# Designing a nanobody against ArsD

The target is the bacterial arsenical resistance operon trans-acting repressor, ArsD.

Target sequence: MKVEFFDPPMCCSTGICGPSVDEKLVKVSENIDVLKKRGIEVERYMISQQPLKFRDNQEVYQLVKEKGKEVLPVTVVNEKVIKYGEYPTLEEIEKALGAE

Starting nanobody, numbered sequentially along the chain: QVQLVEYGGGSVQAGGYLRLSCVASGSTSSIIYMGWYRQAPGKERELVASIYSADGIYYADSVKGRFTISRDNAKNTVYLQMNSLKPEDTAVYYCAAFSEDDIPDLYWGQGTQVTVSS

Predicted starting complex, target first:
């Protein structure tokens, strides 16, 4: 069971950069902590830091190639894209994991 | 098409300094990412530093505080100032770039050798 996040360029993945807090990114970090505590493998890749990872999944590669950087973030569960353009909720991730 | 050429490699003693440059040519107007990777013999190529867009700068932990990446958009050139060099920094250094039109495909330079002796 593996969850992969393909992130847009950002100052940090936690959502805490300088004086402002991005509550969406904080929620993503909380959801990742929940998934990891359940023994699920979770990885994050940022296009500005690990661009080569965006070529490893063919569905992600084609989505990014066709739609450009605005398609990010893209979320992959067990090698299948489940959502793009915004982060999924924990419930959406759990549903995709159960559909296996 | 984008072509990348690296300059500035060489040999230096530990504690020394080098400055690398990478000049982009061809269809450069849509380049949104430039970065430096390195590869030591028998190791995987690893990201050293990158610039995304105007101000998205990233450094690998192993070089933070020692290396500085900068970009001159008028010259389509990216620089890597390498200070306090260590033998562990010995590698071939590669310039990489991608454009908005070719995301996520990278263009690569041919590489420049950096050797740091103790």
């Amino acid at each position: 069971m593996k969850v992969e996040f393909f992130d847009p360029p950002m100052c940090c993945s936690t959502g805490i950069c300088g004086p402002s807090v991005d509550e969406k990114l904080v929620k993503v970090s909380e959801n990742i902590d929940v998934l990891k505590k359940r023994g699920i493998e979770v990885e994050r890749y940022m296009i500005s830091q690990q661009p080569l990872k965006f070529r490893d999944n063919q569905e992600v590669y084609q989505l990014v190639k066709e739609k450009g950087k605005e398609v990010l973030p893209v979320t992959v569960v067990n090698e299948k894209v489940i959502k793009y353009g915004e982060y999924p909720t924990l419930e959406e991730i759990e549903k995709a994991l159960g559909a296996e | 098409q984008v072509q990348l050429v690296e300059y500035g490699g060489g040999s230096v003693q530990a504690g020394g300094y080098l400055r690398l440059s990478c000049v982009a040519s061809g269809s450069t107007s849509s380049i949104i990412y430039m970065g430096w990777y390195r590869q030591a013999p028998g190791k995987e190529r690893e990201l050293v530093a990158s610039i995304y867009s105007a101000d998205g700068i990233y450094y690998a932990d192993s070089v933070k505080g020692r290396f500085t990446i900068s970009r001159d958009n008028a010259k389509n050139t990216v620089y890597l100032q390498m200070n306090s060099l260590k033998p562990e920094d010995t590698a071939v250094y590669y310039c990489a770039a991608f454009s908005e039109d070719d995301i996520p495909d990278l263009y690569w330079g041919q590489g420049t050798q950096v050797t740091v002796s103790s």

All structures and outcomes here are computed predictions that have not been checked by experiment.

## CDR1 and CDR2 near target S48 and P9

The first design combines Y33L/S50Y/D102Y. In the starting binder, Y33 of CDR1 rests against target S48, S50 of CDR2 hydrogen-bonds to the backbone of that residue, and D102 of CDR3 has no stable partner. Compared with the starting binder, this variant shows a predicted loss of affinity. It cannot be placed reliably on ArsD, so its contacts are unknown. Tyrosine may be too large for the space that serine occupies, but the three effects cannot be separated. The starting sequence remains the working design.

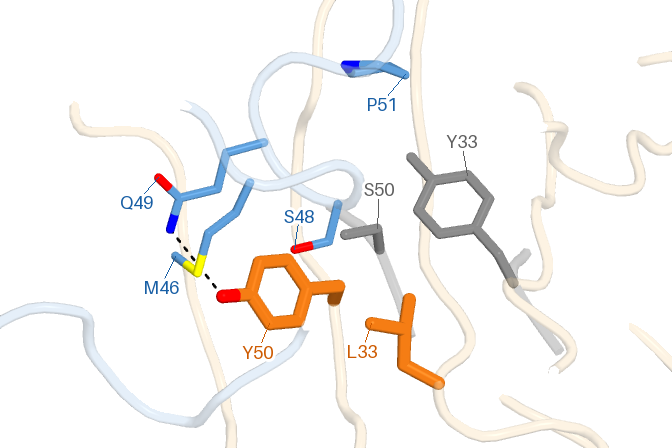
Binder mutations S50Y and Y33L, with old side chains in gray, new ones in orange, and target M46, S48, Q49 and P51 in blue. Throughout, dashed lines are the polar contacts of just the one model drawn; a bond that most other predictions lack is treated as absent in the text.

G56M adds a side chain at a CDR2 glycine that makes no lasting contact with ArsD. The variant's modelled grip on the target is tighter than before. M56 lies against target P9 and M10, while binder Y33 shifts from target S48 to P51. The flexible, nonpolar methionine probably helps by covering a hydrophobic patch that glycine cannot reach. G56M joins the working design.

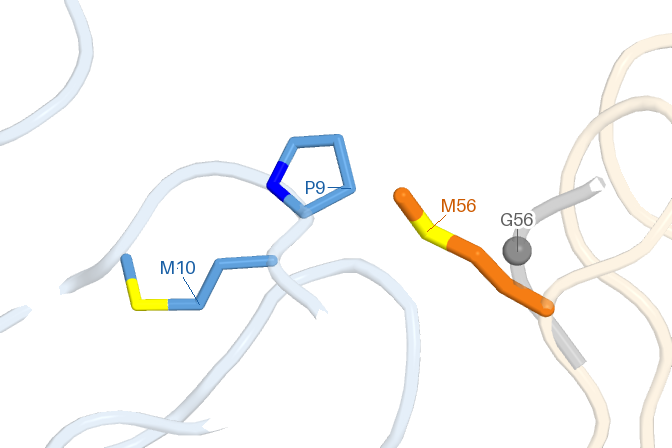
Binder mutation G56M with target P9 and M10.

## CDR3 and the target surface from I47 to K69

L106F puts an aromatic ring in place of a CDR3 leucine that touches target L52. Predicted affinity is lower than that of the working design. F106 meets both P51 and L52 of the target; nearby, binder P104 gains target R55 and binder I103 loses target V64. One reading is that, with these neighbors in the loop, the larger ring fits only at the expense of packing elsewhere. The working design keeps L106.

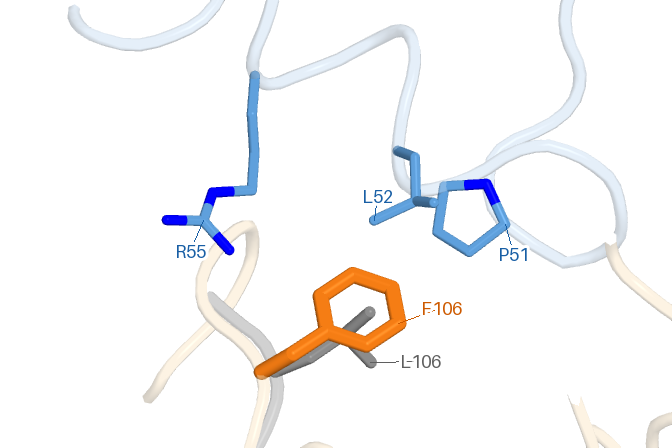
Binder mutation L106F with target P51, L52 and R55.

F98K replaces a CDR3 phenylalanine that sits against target I47 and P51. The mutation is predicted to leave the binder far less able to bind, and no dependable bound arrangement emerges. Both target residues are nonpolar, so lysine probably removes useful packing while bringing a charge to a surface that cannot compensate for it. F98 stays.

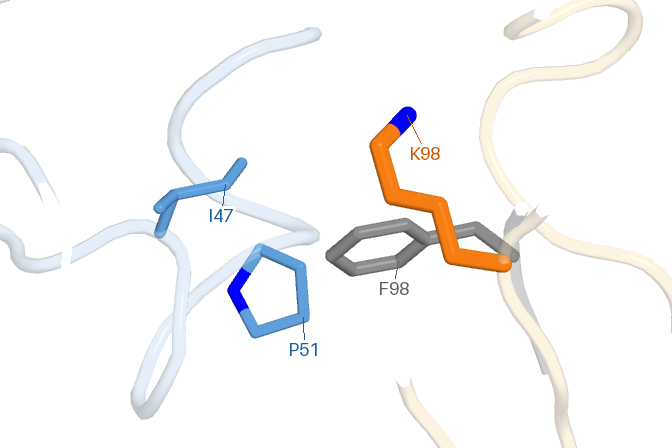
Binder mutation F98K, laid onto the working design's pose, with target I47 and P51.

Y52K/P104R/L106H changes CDR2 and CDR3 together. Binder Y52 contacts target P9 and S48, binder P104 lies against target Y61, V64 and K65, and binder L106 touches target L52. In the model, the combination seems strongly unfavorable to binding. The complex is too uncertain to assign new contacts. Each mutation puts a charged or polar group where a side chain had been packing, which may explain the loss, although this design cannot apportion it. None is carried forward.

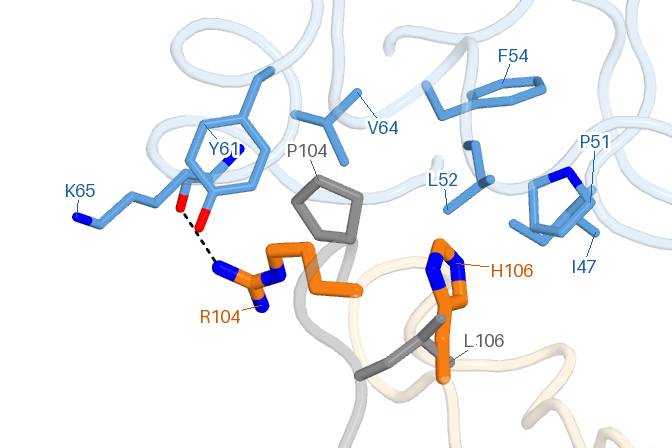
Binder mutations P104R and L106H with target residues including P51, L52, Y61, V64 and K65.

P104R alone replaces the proline that rests on target Y61, V64 and K65. Predicted affinity after this mutation is greatly reduced. Again the binder finds no convincing placement, so arginine here is enough to cause a large loss. The likely difficulty is a positive charge in a largely hydrophobic site bordered by target R55 and K65, themselves positive. The working design is unchanged.

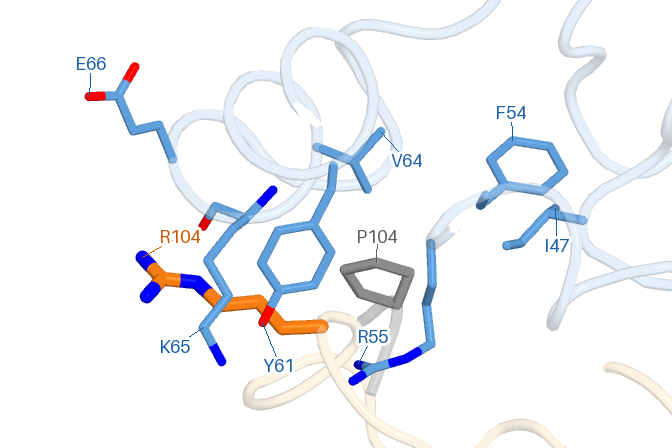
Binder mutation P104R, laid onto the working design's pose, with target residues including F54, R55, Y61, V64 and K65.

E100D/I103L/P104F alters three CDR3 residues. Binder E100 forms a salt bridge with target K69, binder I103 touches target I47, V64, G68 and K69, and binder P104 meets target Y61, V64 and K65. Compared with the working design, the variant shows essentially no change in computed affinity.

D100 preserves the salt bridge, while L103 retains only target K69. F104 spreads over target I47, P51, F54, R55 and V64, and binder Y52 also reaches target I47. Broader packing at 104 may offset poorer packing at 103, though neither effect is isolated. The mutations are not adopted.

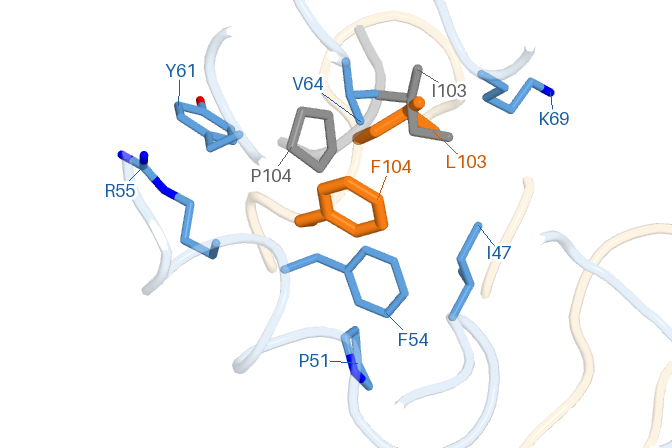
Binder mutations P104F and I103L with target residues including I47, P51, F54, V64 and K69.

P104L places a branched aliphatic side chain at the same proline, next to target Y61, V64 and K65. This variant is predicted to hold the target more tightly. L104 nestles among target I47, P51, F54, Y61 and V64 and makes a backbone hydrogen bond with target R55. Binder I103 gains a backbone hydrogen bond with target K65 but loses target I47, and binder D105 no longer packs against target Y61.

Leucine probably fills this hydrophobic hollow better than proline, without the charge of arginine. Removing the proline ring may also free the backbone to adjust. The working design now carries G56M/P104L.

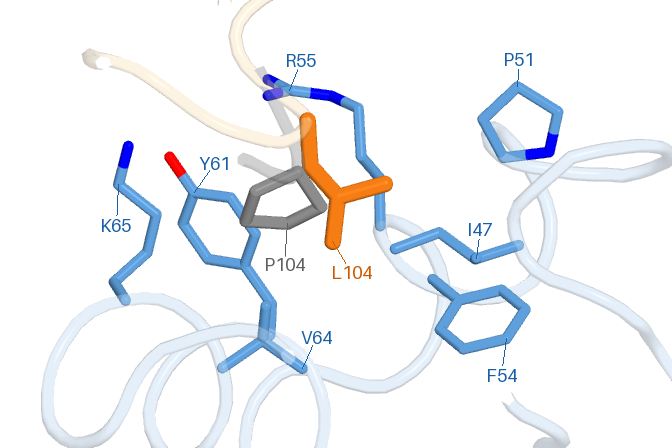
Binder mutation P104L with target I47, P51, F54, R55, Y61, V64 and K65.

## CDR1 and CDR2 beside target K69 and S48

I32L exchanges a CDR1 isoleucine, which has no persistent target contact, for its isomer. Computed affinity is similar to that of the working design. L32 only grazes target K69, and binder Y52 picks up target I47. A conservative change at the margin presumably alters too little buried surface to matter. I32 is retained.

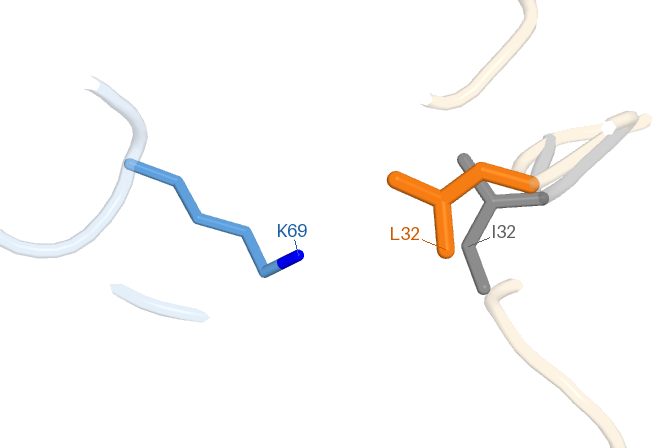
Binder mutation I32L with target K69.

S50L replaces the CDR2 serine that hydrogen-bonds to the backbone of target S48. The mutation is expected to leave the nanobody much less able to bind, and the model offers no trustworthy complex. Leucine lacks the hydroxyl and takes up more room, so it may crowd the target backbone. Crowding would also fit the loss in the earlier design containing S50Y. The serine stays.

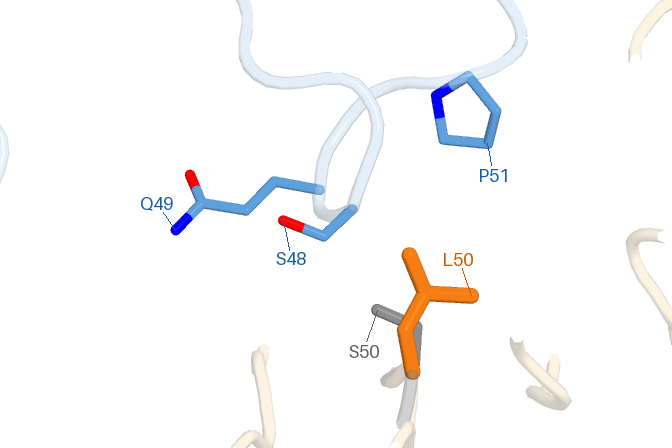
Binder mutation S50L, laid onto the working design's pose, with target S48, Q49 and P51.

## CDR3 against the target helices

D105W replaces an aspartate that forms salt bridges with target R55 and K65 and a hydrogen bond with target Y61. Placed in the working design, it appears highly unfavorable to predicted binding. W105 merely brushes target R55 and Y61. Binder Y52 gains target I47, but binder F98 loses target P51 and binder I103 loses its backbone hydrogen bond with target K65. A small carboxylate suits this basic site, and the bulky, neutral indole probably both forfeits the charge pairing and disturbs the loop. D105 is kept.

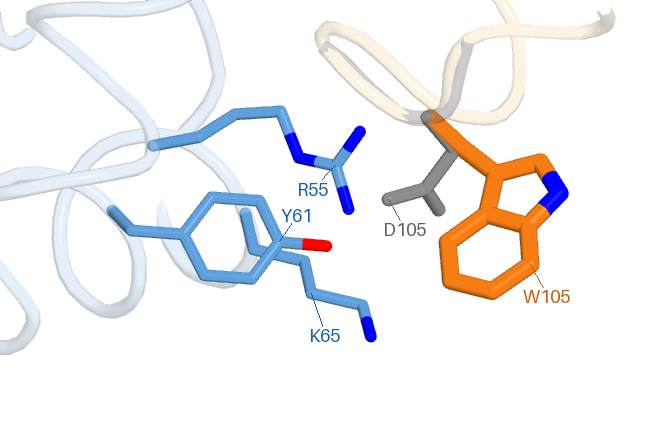
Binder mutation D105W with target R55, Y61 and K65.

L104F enlarges the leucine that sits among target I47, P51, F54, Y61 and V64 and makes a backbone hydrogen bond with target R55. The variant's predicted grip is looser than before. F104 keeps most of this packing and leans on target R55, but loses target P51 and the hydrogen bond. Binder Y37, F98 and I103 also lose, respectively, packing with target L52, packing with target P51 and the backbone bond with target K65.

New contacts from binder Y33 to target S48, and from binder Y52 to target I47 and K69, apparently do not compensate. The hollow seems to admit phenylalanine, as in the earlier triple mutant, but to fit leucine better. L104 remains.

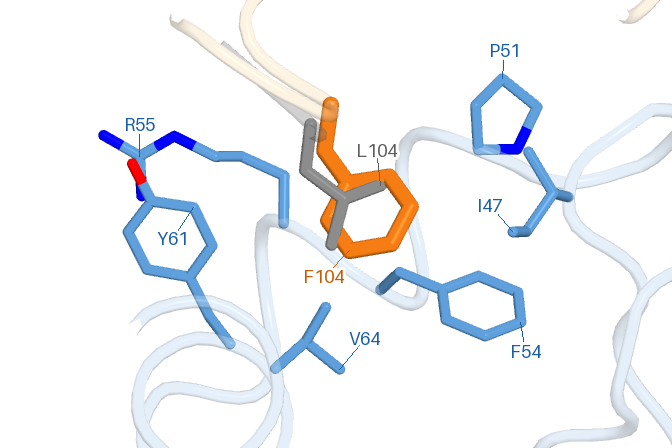
Binder mutation L104F with target I47, P51, F54, R55, Y61 and V64.

A54G/D102E/L106F combines a CDR2 mutation with two in CDR3. Binder A54 has no regular partner, D102 only skims target K65, and L106 rests on target L52. Relative to the working design, this binder shows a gain in predicted affinity. G54 still has no partner and E102 remains marginal, whereas F106 covers target P51, L52 and R55. Binder I103 trades target V64 for I47, and the hydrogen bonds from binder S50 to target S48 and from binder L104 to target R55 disappear.

The broader packing of F106 may contribute, yet L106F alone is unfavorable in the earlier design with proline at 104. The difference could come from L104, from the two accompanying mutations, or from their combination. All three mutations enter the working design.

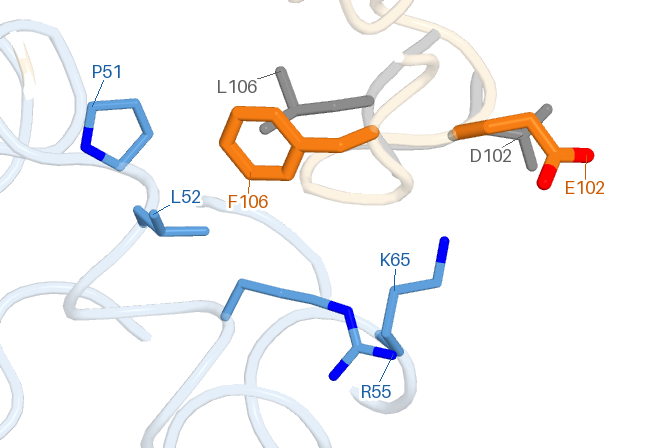
Binder mutations L106F and D102E with target P51, L52, R55 and K65.

## The loops around target P51

Y33F removes the hydroxyl from the CDR1 tyrosine that touches target P51. The modelled grip is neither appreciably tighter nor looser. F33 makes the same contact, suggesting that the ring does the packing and the hydroxyl adds little. The working design keeps Y33.

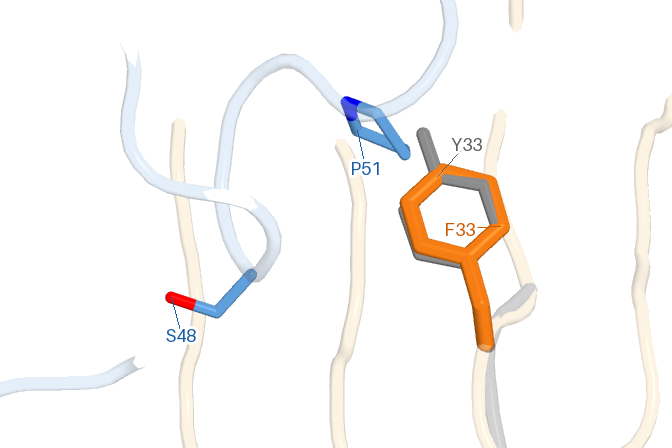
Binder mutation Y33F with target S48 and P51.

M34I changes the adjacent CDR1 residue, which has no sustained contact with ArsD. Expected affinity is similar to that of the working design. I34 also stays clear of the target, while binder I103 exchanges target I47 for V64. Position 34 probably faces into the nanobody, where either hydrophobic residue is tolerated. M34 is retained.

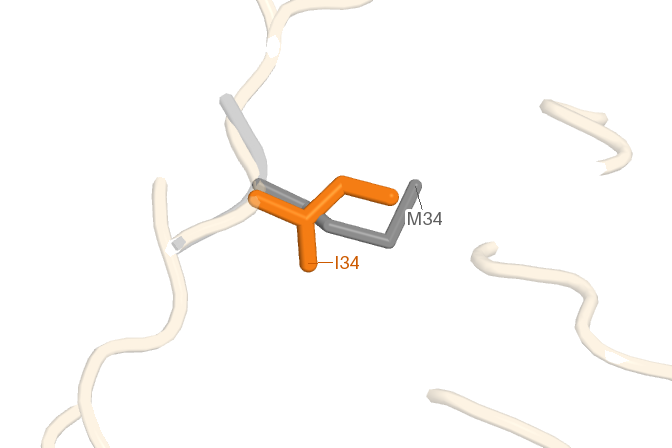
Binder mutation M34I, with no target residue close enough to be drawn.

S50L/D105I/F106M spans CDR2 and CDR3. Binder S50 now lightly touches target S48 and Q49, binder D105 bonds with target Y61 and K65, and binder F106 covers target P51, L52 and R55. The combination is predicted to leave the binder far less able to bind. No reliable complex is obtained. S50L causes a large loss alone in an earlier background, and isoleucine at 105 cannot form a salt bridge, so both are plausible causes; the effect of F106M is unknown. The design is set aside.

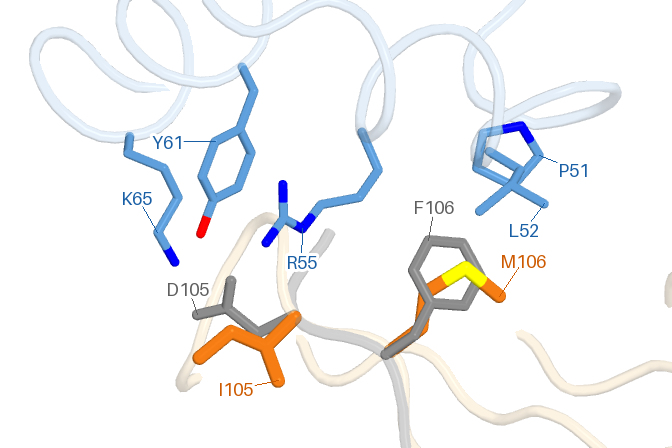
Binder mutations F106M and D105I, laid onto the working design's pose, with target P51, L52, R55, Y61 and K65.

In Y33F/M34I/D55H, binder Y33 starts against target P51, while M34 and the CDR2 residue D55 have no consistent target contacts. Together the mutations seem inconsequential for predicted binding. F33 still meets target P51, and neither I34 nor H55 engages ArsD, which probably explains the lack of effect. They are not carried forward.

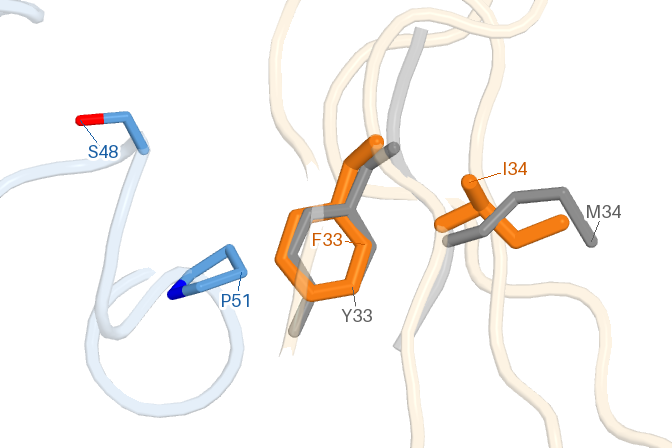
Binder mutations Y33F and M34I with target S48 and P51.

## The whole interface

The best design carries A54G/G56M/D102E/P104L/L106F. It is predicted to bind far better than the starting nanobody, with moderate confidence in the modelled interface.

Final sequence: QVQLVEYGGGSVQAGGYLRLSCVASGSTSSIIYMGWYRQAPGKERELVASIYSGDMIYYADSVKGRFTISRDNAKNTVYLQMNSLKPEDTAVYYCAAFSEDEILDFYWGQGTQVTVSS

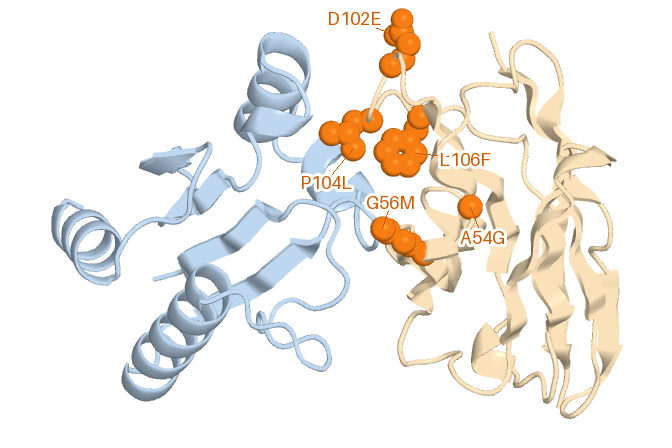
The final complex, with ArsD in pale blue, the nanobody in pale orange, and side chains that differ from the start as orange spheres.

The predictions favor a binder whose CDR3 covers the nonpolar surface of ArsD and pairs acidic residues with its basic rim. Leucine is the best residue tried at binder position 104, among target I47, P51, F54, Y61 and V64. Beside it, they favor keeping binder F98 against target P51 and binder D105 with target Y61 and K65. Either acidic residue at binder position 100 reaches target K69. Binder position 106 presents a hydrophobic side chain to target L52, with the choice between leucine and phenylalanine apparently depending on the surrounding sequence.

In CDR2, the predictions favor methionine at 56, which joins binder Y52 against target P9, and a small residue such as serine at 50. In CDR1, either tyrosine or phenylalanine serves at 33, and conservative changes at 32 and 34 offer little. The models argue against positive charge at binder positions 98 and 104, bulk at 50, and giving up the carboxylate at 105.